Mutations in a minibinder against a bacterial mRNA interferase

The target is a bacterial mRNA interferase: MIRGEIWWVDLGIPFGSEPGFKRPVLIIQDDSFNQSNINTIVSIAITSNLNLSEAPGNVFISKKDSSLSKDSVINVSQIVTLDKERFLNKAGKLKSNKLGEVEIGLKLVTGLD

The starting binder is: SIEDLLADYLVDPEEAADVHDAALALGATATTYRIAGFHVVGWRDADDRPVALAIVPEDPRKDGTRVPDDAFDEIRARLPEDLADLVDRARR

Predicted structure:
């Protein structure tokens, strides 16, 4: 599991408005942590609800960008810490320019810009 | 639509994710029940009206498993009556 990869994950049953069920996520955790003995990976939830592409900081990704079967949105406000056992299979990997757009959105949503 | 979300008692967690996102976009929130080895997820709108339902195995390795008739009957019997009515419509 490498930063910038898109993986299918089992989030389980959502609490309230939290992301849930089986969905793709983008790995945003630095590779020095991914290659360590830490059991968790910090990721961002992906949704097929394209209306969310209009939210500040969110990033539209096409089927070609993601290798998913649907156009999708990286929902930068849905940052999740997931145990490695929740990761099922790799779907794809973002190119560096698209990952750069996500990084800008993350800085916005976390107030680090 | 929300009524289309009730057509099947969704045991597929990928479809349940789509249902969840669609329901949230309509202002609904999720409540979960654990019945007969299943998670039963009910979405309710801002007026607390039930608008969607999903039945998902507690074991994610069993996704796509058909709900046995006896488990389905127990689920219906133990849900709040308004959610149980949705189960009846979905089963038809």
């Amino acid at each position: 599991m490498i930063r910038g990869e898109i993986w299918w994950v089992d989030l389980g049953i959502p609490f309230g408005s939290e992301p849930g069920f089986k969905r793709p996520v983008l790995i945003i955790q630095d590779d020095s942590f991914n290659q360590s003995n830490i059991n968790t990976i910090v990721s961002i939830a992906i949704t097929s609800n394209l209306n969310l592409s209009e939210a500040p900081g969110n990033v539209f990704i096409s089927k070609k960008d993601s290798s998913l079967s649907k156009d999708s949105v990286i929902n930068v406000s849905q940052i999740v810490t997931l145990d490695k056992e929740r990761f099922l299979n790799k779907a794809g990997k973002l190119k560096s320019n698209k990952l750069g757009e996500v990084e800008i959105g993350l800085k916005l949503v976390t107030g680090l810009d | 639509s929300i009524e289309d979300l009730l057509a099947d008692y969704l045991v597929d967690p990928e479809e349940a994710a789509d249902v969840h996102d669609a329901a949230l976009a309509l202002g609904a929130t999720a409540t979960t029940y654990r019945i007969a080895g299943f998670h039963v997820v009910g979405w309710r709108d801002a007026d607390d009206r039930p608008v969607a339902l999903a039945i998902v195995p507690e074991d994610p390795r069993k996704d796509g498993t058909r709900v046995p008739d006896d488990a389905f009957d127990e689920i219906r019997a133990r849900l709040p009556e308004d959610l149980a009515d949705l189960v009846d419509r979905a089963r038809r």

All structures, and the effect of every mutation, are computed predictions rather than measurements.

Trial 1 changes the binder's Ala16 to Gly and Leu24 to Met in helix 2, and His39 to Arg in strand 3. The original residues rest on target Phe21, Ser17 and Ile13, respectively. Following these mutations, the complex shows impaired predicted binding, and the starting sequence remains the working design. The variant has no reliable placement on the target, though glycine may both remove a contact and loosen the helix.

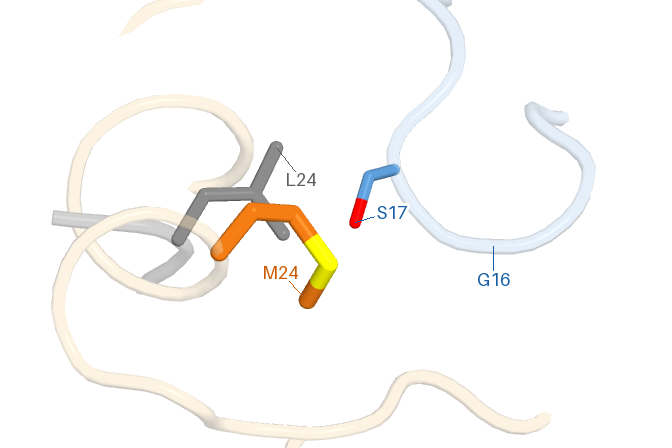
Leu24 to Met, with the old side chain gray, the new one orange, and target Gly16 and Ser17 blue. Each close-up shows one of several predicted models, with close polar atoms joined by dashes; only those that persist from model to model count as bonds in the text.

Trial 2 changes Ala17 to Met, Ala25 to Gln and Arg61 to Met. In helix 2, Ala17 lies against target Arg23 and Ala25 grazes target Asn49, while the loop residue Arg61 makes no lasting contact. Predicted binding under these mutations is greatly impaired, and they are dropped. The binder's position becomes uncertain, possibly because methionine needs more room than the space beside target Arg23 offers.

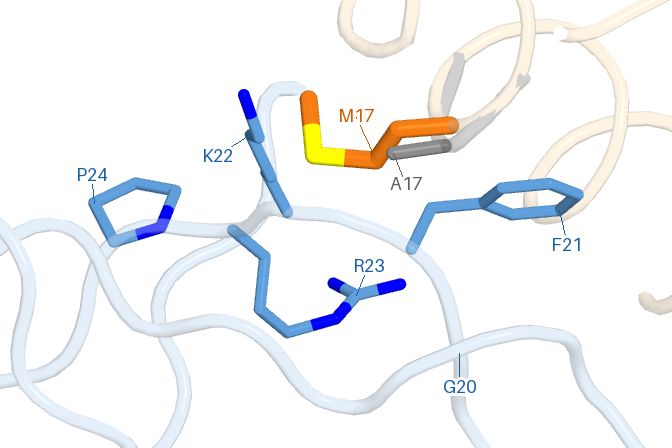
Ala17 to Met, with the target stretch from Gly20 to Pro24.

Trial 3 changes Ala16 to Ile and, in strand 3, Val41 to Phe. Both original residues touch target Phe21, and Val41 also meets target Ile13. Where these mutations are made, predicted affinity slips, so neither is kept. The new side chains retain the same partners, but binder Glu14 loses target Lys22 and binder His39 loses target Ile13. The added bulk may push neighboring parts of the interface apart.

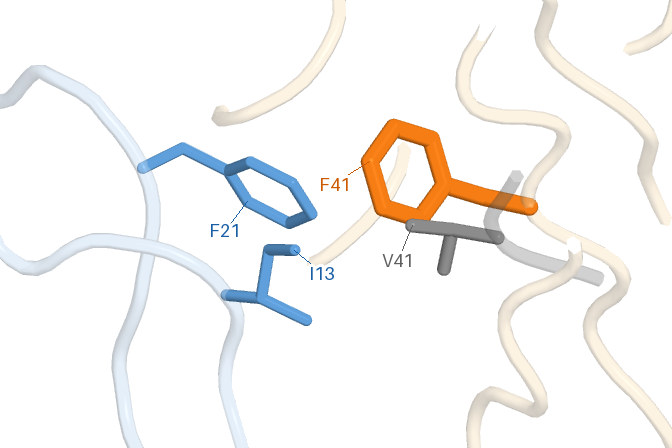
Val41 to Phe, with target Ile13 and Phe21.

Trial 4 changes Glu14 to Leu, Ala25 to Leu and Pro60 to Tyr. Glu14, in helix 2, lies against target Trp8 and forms a salt bridge with target Lys22. Ala25 brushes target Asn49, and the loop residue Pro60 touches target Asp10. With these in place, the binder is predicted to fall far short of the working design, which stands. No dependable arrangement emerges; larger hydrophobic side chains may suit these mostly polar partners poorly.

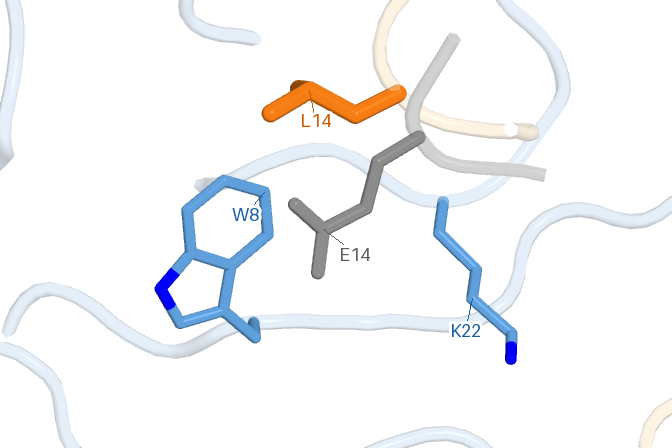
Glu14 to Leu, with target Trp8 and Lys22.

Trial 5 changes Ala16 to Tyr, Asp18 to Glu and Thr32 to Leu. Ala16 contacts target Phe21, Asp18 in helix 2 hydrogen-bonds to target Ser48 and pairs with target Lys70, and Thr32 in strand 2 touches target Ile13. Following these mutations, the modelled complex binds less well, and they are discarded. The new contacts cannot be assigned. Tyrosine may crowd Phe21, or the longer glutamate may misplace its charge.

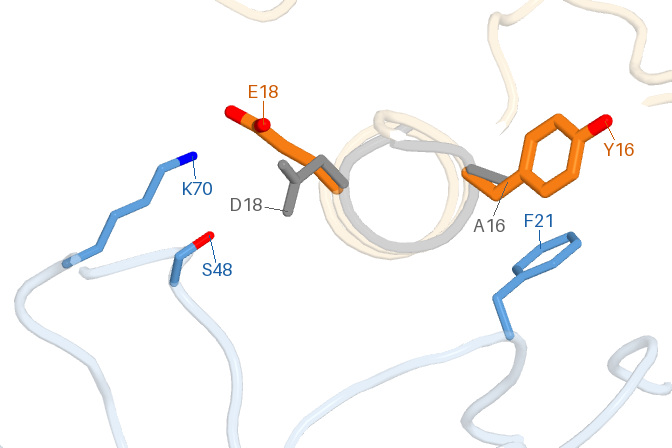
Asp18 to Glu and Ala16 to Tyr, with target Phe21, Ser48 and Lys70.

Trial 6 changes His39 to Val and Val41 to Ile. Both original residues lean on target Ile13, and Val41 also on target Phe21. Computed binding under this pair is impaired, so the working design stays. Val39 still reaches Ile13, but Ile41 touches only Phe21, suggesting that shape matters here as well as hydrophobicity.

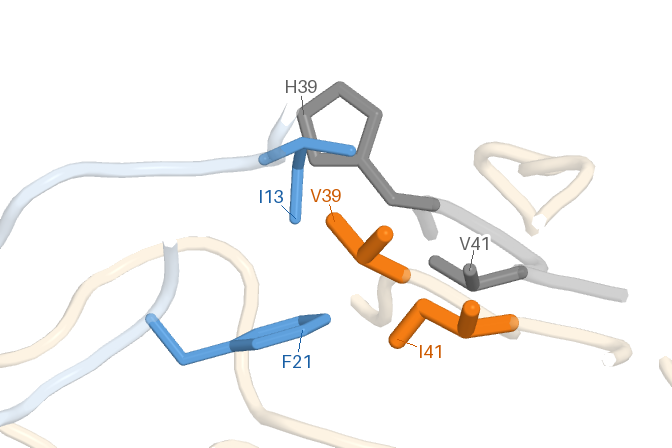
Val41 to Ile and His39 to Val, with target Ile13 and Phe21.

Trial 7 changes His20 to Gln and Leu24 to Gln, both in helix 2. His20 sits against target Pro14 and Phe21 and hydrogen-bonds to the backbone of target Glu18, while Leu24 rests on target Ser17. Where both are made, predicted affinity climbs, and the variant becomes the working design.

Gln20 keeps the histidine's contacts and adds hydrogen bonds to the target's Gly20 backbone and Arg23. Gln24 hydrogen-bonds to the backbone of target Ser17. Elsewhere, binder Asp21 settles against target Thr47, and binder Glu14 loses its salt bridge to target Lys22. Glutamine's flexible side chain both donates and accepts hydrogen bonds, which probably suits the exposed backbone of this target loop, although neither mutation can be credited alone.

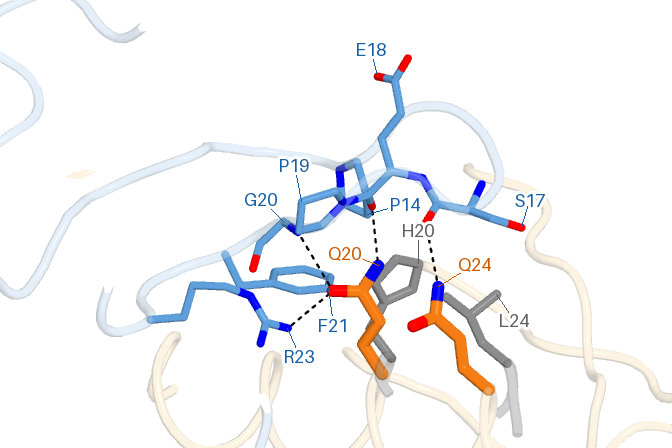
His20 to Gln and Leu24 to Gln, with target Pro14, Ser17 through Phe21, and Arg23.

Trial 8 changes Ala17 to Trp and Asp21 to Gln in helix 2. Ala17 touches target Arg23, while Asp21 forms a salt bridge with that arginine and hydrogen-bonds to target Thr47 and Ser48. With these in place, the binder is expected to underperform the working design badly, and both are dropped. It finds no trustworthy docking position. The bulky ring, the lost negative charge or both could be responsible.

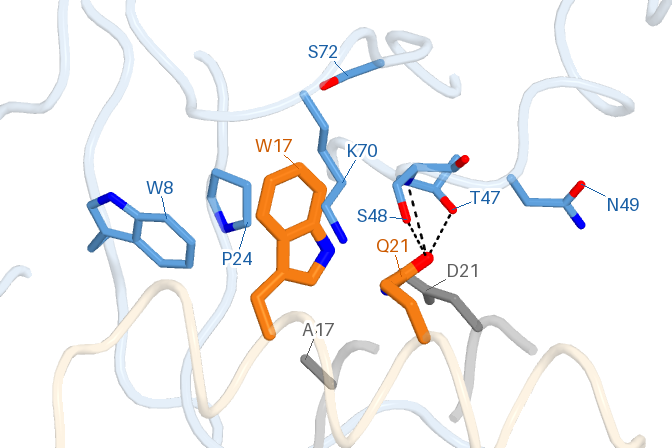
Ala17 to Trp and Asp21 to Gln, with target residues including Trp8, Thr47, Ser48 and Lys70.

Trial 9 changes Gln20 to Glu and Trp43 to Tyr. Gln20 hydrogen-bonds to target Glu18, Gly20 and Arg23 and touches target Pro14 and Phe21; Trp43, in strand 3, also lies on Phe21. Following these mutations, the complex shows weaker predicted binding, and neither is kept. Glu20 forms a salt bridge with Arg23 but loses the Glu18 backbone bond, and Tyr43 only skims Pro14 and Phe21. Losing a hydrogen-bond donor and some aromatic surface may outweigh both that bridge and a new backbone bond between binder Ala30 and target Gly16.

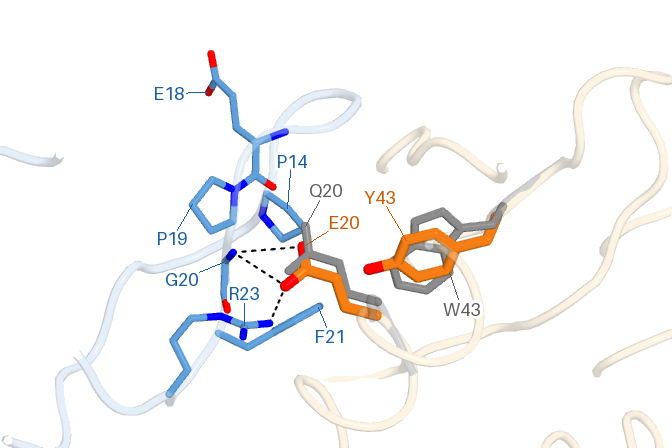
Gln20 to Glu and Trp43 to Tyr, with target Pro14, Glu18 through Phe21, and Arg23.

Trial 10 changes Asp4 to Glu in helix 1, Val11 to Ala in strand 1, and Ala25 to Ser. Only Ala25 reaches the target, lightly, at Asn49. Predicted binding under these mutations is improved, and all three enter the working design. Ser25 still only grazes Asn49 and the other two make no persistent contact, although binder Gln24 now nestles against target Ser17. The contacts do not clearly explain the gain.

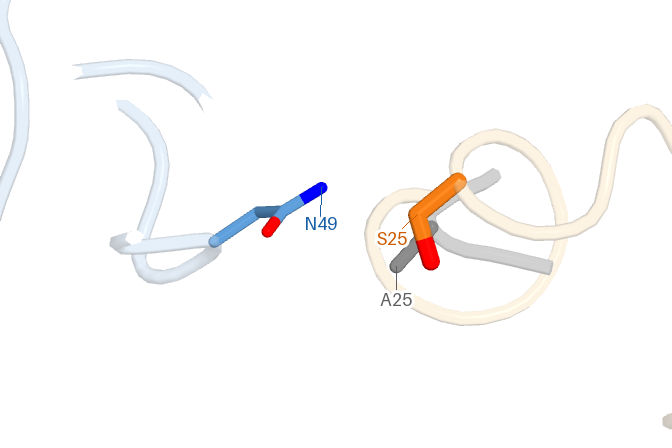
Ala25 to Ser, with target Asn49.

Trial 11 changes Asp21 to Pro, Gln24 to Lys and Ser25 to Asp. Asp21 bonds with target Arg23, Thr47 and, through its backbone, Asn49. Gln24 rests on target Ser17, and Ser25 brushes Asn49. Where these are made, predicted affinity falls steeply, and they are rejected. The bound arrangement is unresolved. Proline removes the charge facing Arg23 and tends to break helices, making it a plausible contributor.

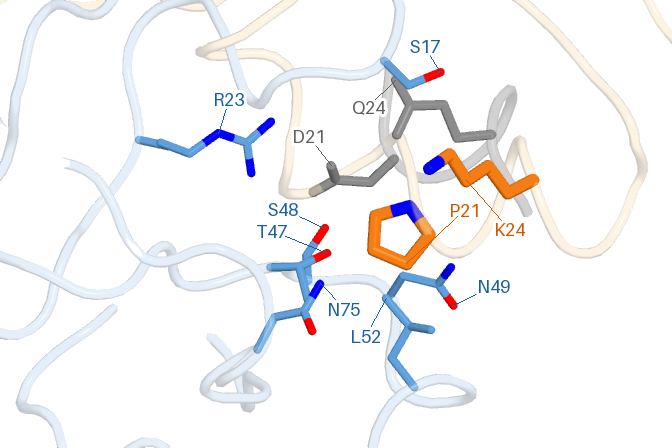
Asp21 to Pro and Gln24 to Lys, laid onto the earlier design's pose, with target residues including Ser17, Arg23, Thr47 and Asn49.

Trial 12 changes Arg44 to Phe in strand 3 and Arg49 to Glu in a loop. Neither arginine consistently touches the target. With these in place, the binder is predicted to underperform the working design, so both arginines stay. The replacements make no steady contact either, leaving the loss unexplained by the interface.

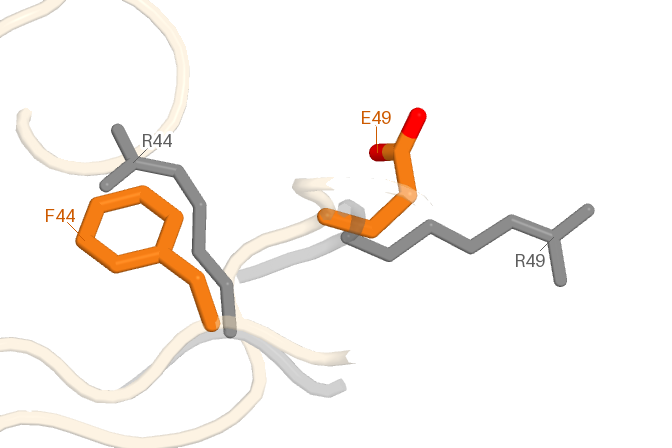
Arg44 to Phe and Arg49 to Glu, with no target residue near enough to draw.

Trial 13 changes Pro13 to Asp and His39 to Glu. Pro13, in helix 2, lies against target Lys22 and shares a backbone hydrogen bond with it, while His39 touches target Ile13. Following these mutations, the complex shows severely impaired predicted binding, and they are discarded. Glu39 still meets Ile13. Asp13 touches target Phe21 and Lys22 but lacks the backbone bond and sits near target Asp10, where like charges probably repel.

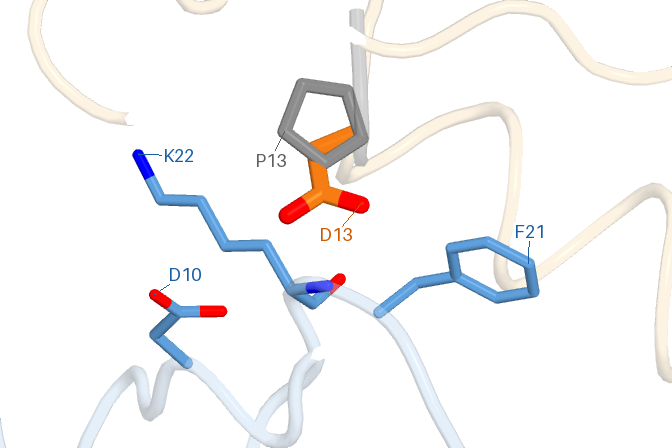
Pro13 to Asp, with target Asp10, Phe21 and Lys22.

Trial 14 changes Gln24 to Met, His39 to Ser and Asp63 to Asn. Gln24 and His39 contact target Ser17 and Ile13, respectively, and the loop residue Asp63 forms a salt bridge with target Lys22. Modelled binding under this set is impaired, and the working design is retained. Met24 and Ser39 keep the same partners, while Asn63 loses the bridge and merely grazes target Asp10. Among other shifts, target Ser48 trades binder Asp18 for Asp21 as its hydrogen-bond partner. The lost charge pair may contribute to the decline.

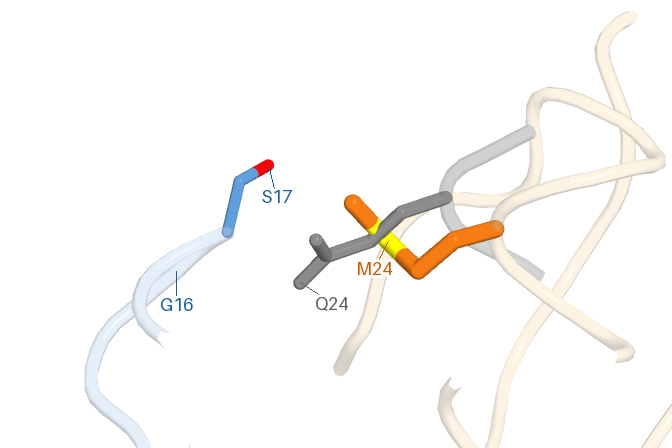
Gln24 to Met, with target Gly16 and Ser17.

Trial 15 changes Tyr9 to Lys in a loop and Thr29 to Val in strand 2. Neither original residue has a stable target contact. Where these are made, computed affinity climbs, and both join the working design. The new residues also lack steady contacts. Elsewhere, binder Pro13 gains contact with target Phe21, binder Asp63 approaches the like-charged target Asp10, and the backbone of binder Ala17 loses a hydrogen bond to target Arg23. These mixed shifts do not explain the gain, which may be indirect.

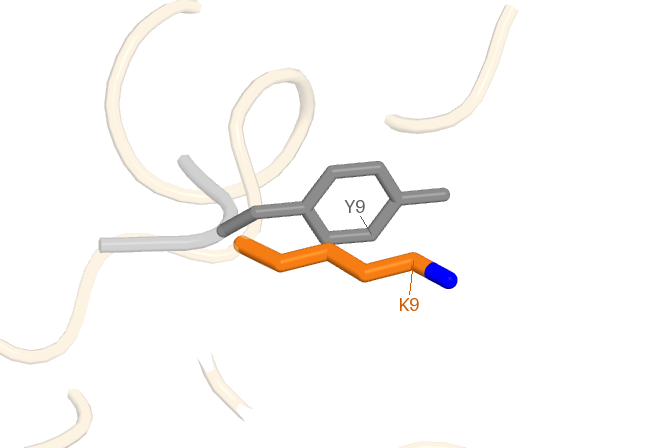
Tyr9 to Lys, with no target residue near enough to draw.

Trial 16 changes Ala16 to Ile and His39 to Phe, replacing residues that rest on target Phe21 and Ile13, respectively. With both in place, the binder is predicted to trail the working design by a wide margin, and neither is kept. It cannot be placed reliably on the target. As in trial 3, this hydrophobic patch may have little room for added bulk.

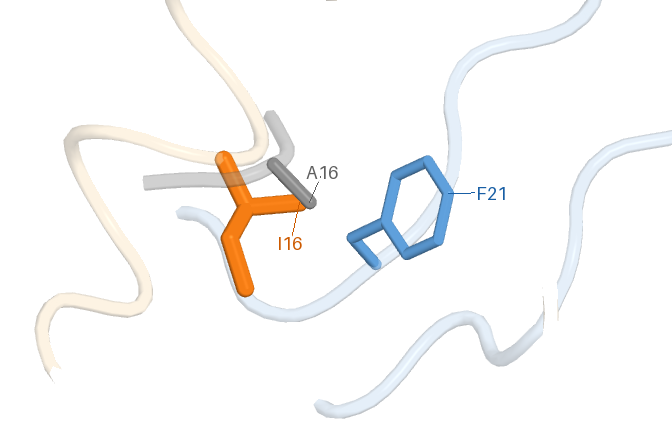
Ala16 to Ile, with target Phe21.

Trial 17 changes Glu14 to Gln, Ala17 to Val and Asp63 to Leu. Glu14 touches target Trp8 and Lys22, Ala17 touches target Arg23, and Asp63 pairs with Lys22 while lying near target Asp10. Predicted binding under these mutations is greatly impaired, and they are dropped. No credible bound arrangement results. Removing two negative charges near Lys22 may be costly, as may placing a branched side chain against Arg23.

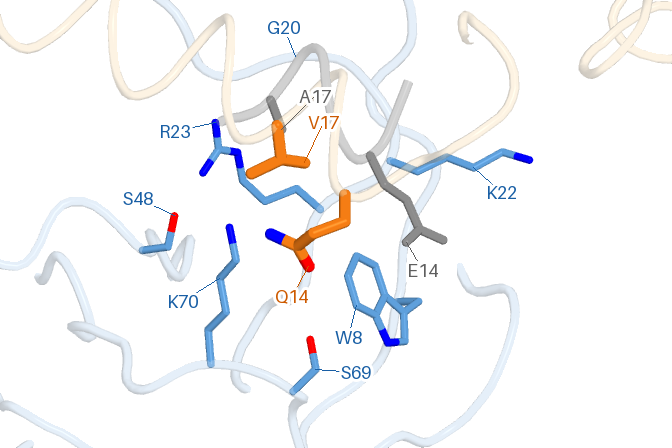
Ala17 to Val and Glu14 to Gln, with target residues including Trp8, Lys22 and Arg23.

The best design overall is the working design from trial 15, which has a confidently modelled interface and is predicted to bind far better than the start. It carries Asp4 to Glu, Tyr9 to Lys, Val11 to Ala, His20 to Gln, Leu24 to Gln, Ala25 to Ser and Thr29 to Val.

Its sequence is: SIEELLADKLADPEEAADVQDAAQSLGAVATTYRIAGFHVVGWRDADDRPVALAIVPEDPRKDGTRVPDDAFDEIRARLPEDLADLVDRARR

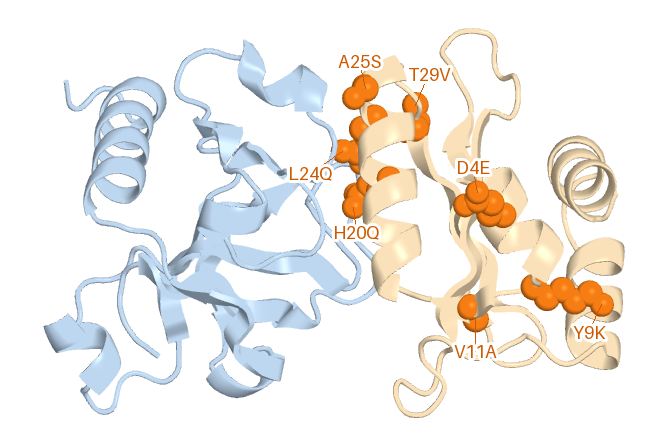
The whole final complex, with the target pale blue, the binder pale orange, and side chains that differ from the start as orange spheres.

Against this target, the predictions favor an interface carried mainly by binder helix 2. Its polar part has glutamines at positions 20 and 24 to hydrogen-bond with the target's loop backbone between Ser17 and Gly20. It also has Asp18 for target Ser48 and Lys70, Asp21 for target Arg23 and Thr47, and the small Ser25, which in the final model hydrogen-bonds to target Asn49. Binder Pro13, Glu14 and the loop residue Asp63 surround target Lys22.

For close packing, the predictions favor keeping alanine at binder positions 16 and 17, against target Phe21 and Arg23. From the binder's strands, Val41, Trp43 and Val56 cover Phe21 with hydrophobic surface, while Thr32 and His39 meet target Ile13. Every variant that replaces Ala16, Ala17 or His39 is predicted to bind less well.

The predictions disfavor extra bulk at binder positions 16, 17 and 41, an acid at 13 or 20, and removal of the acids facing target Lys22 and Arg23. Because every trial combines mutations, these preferences for individual positions remain inferences.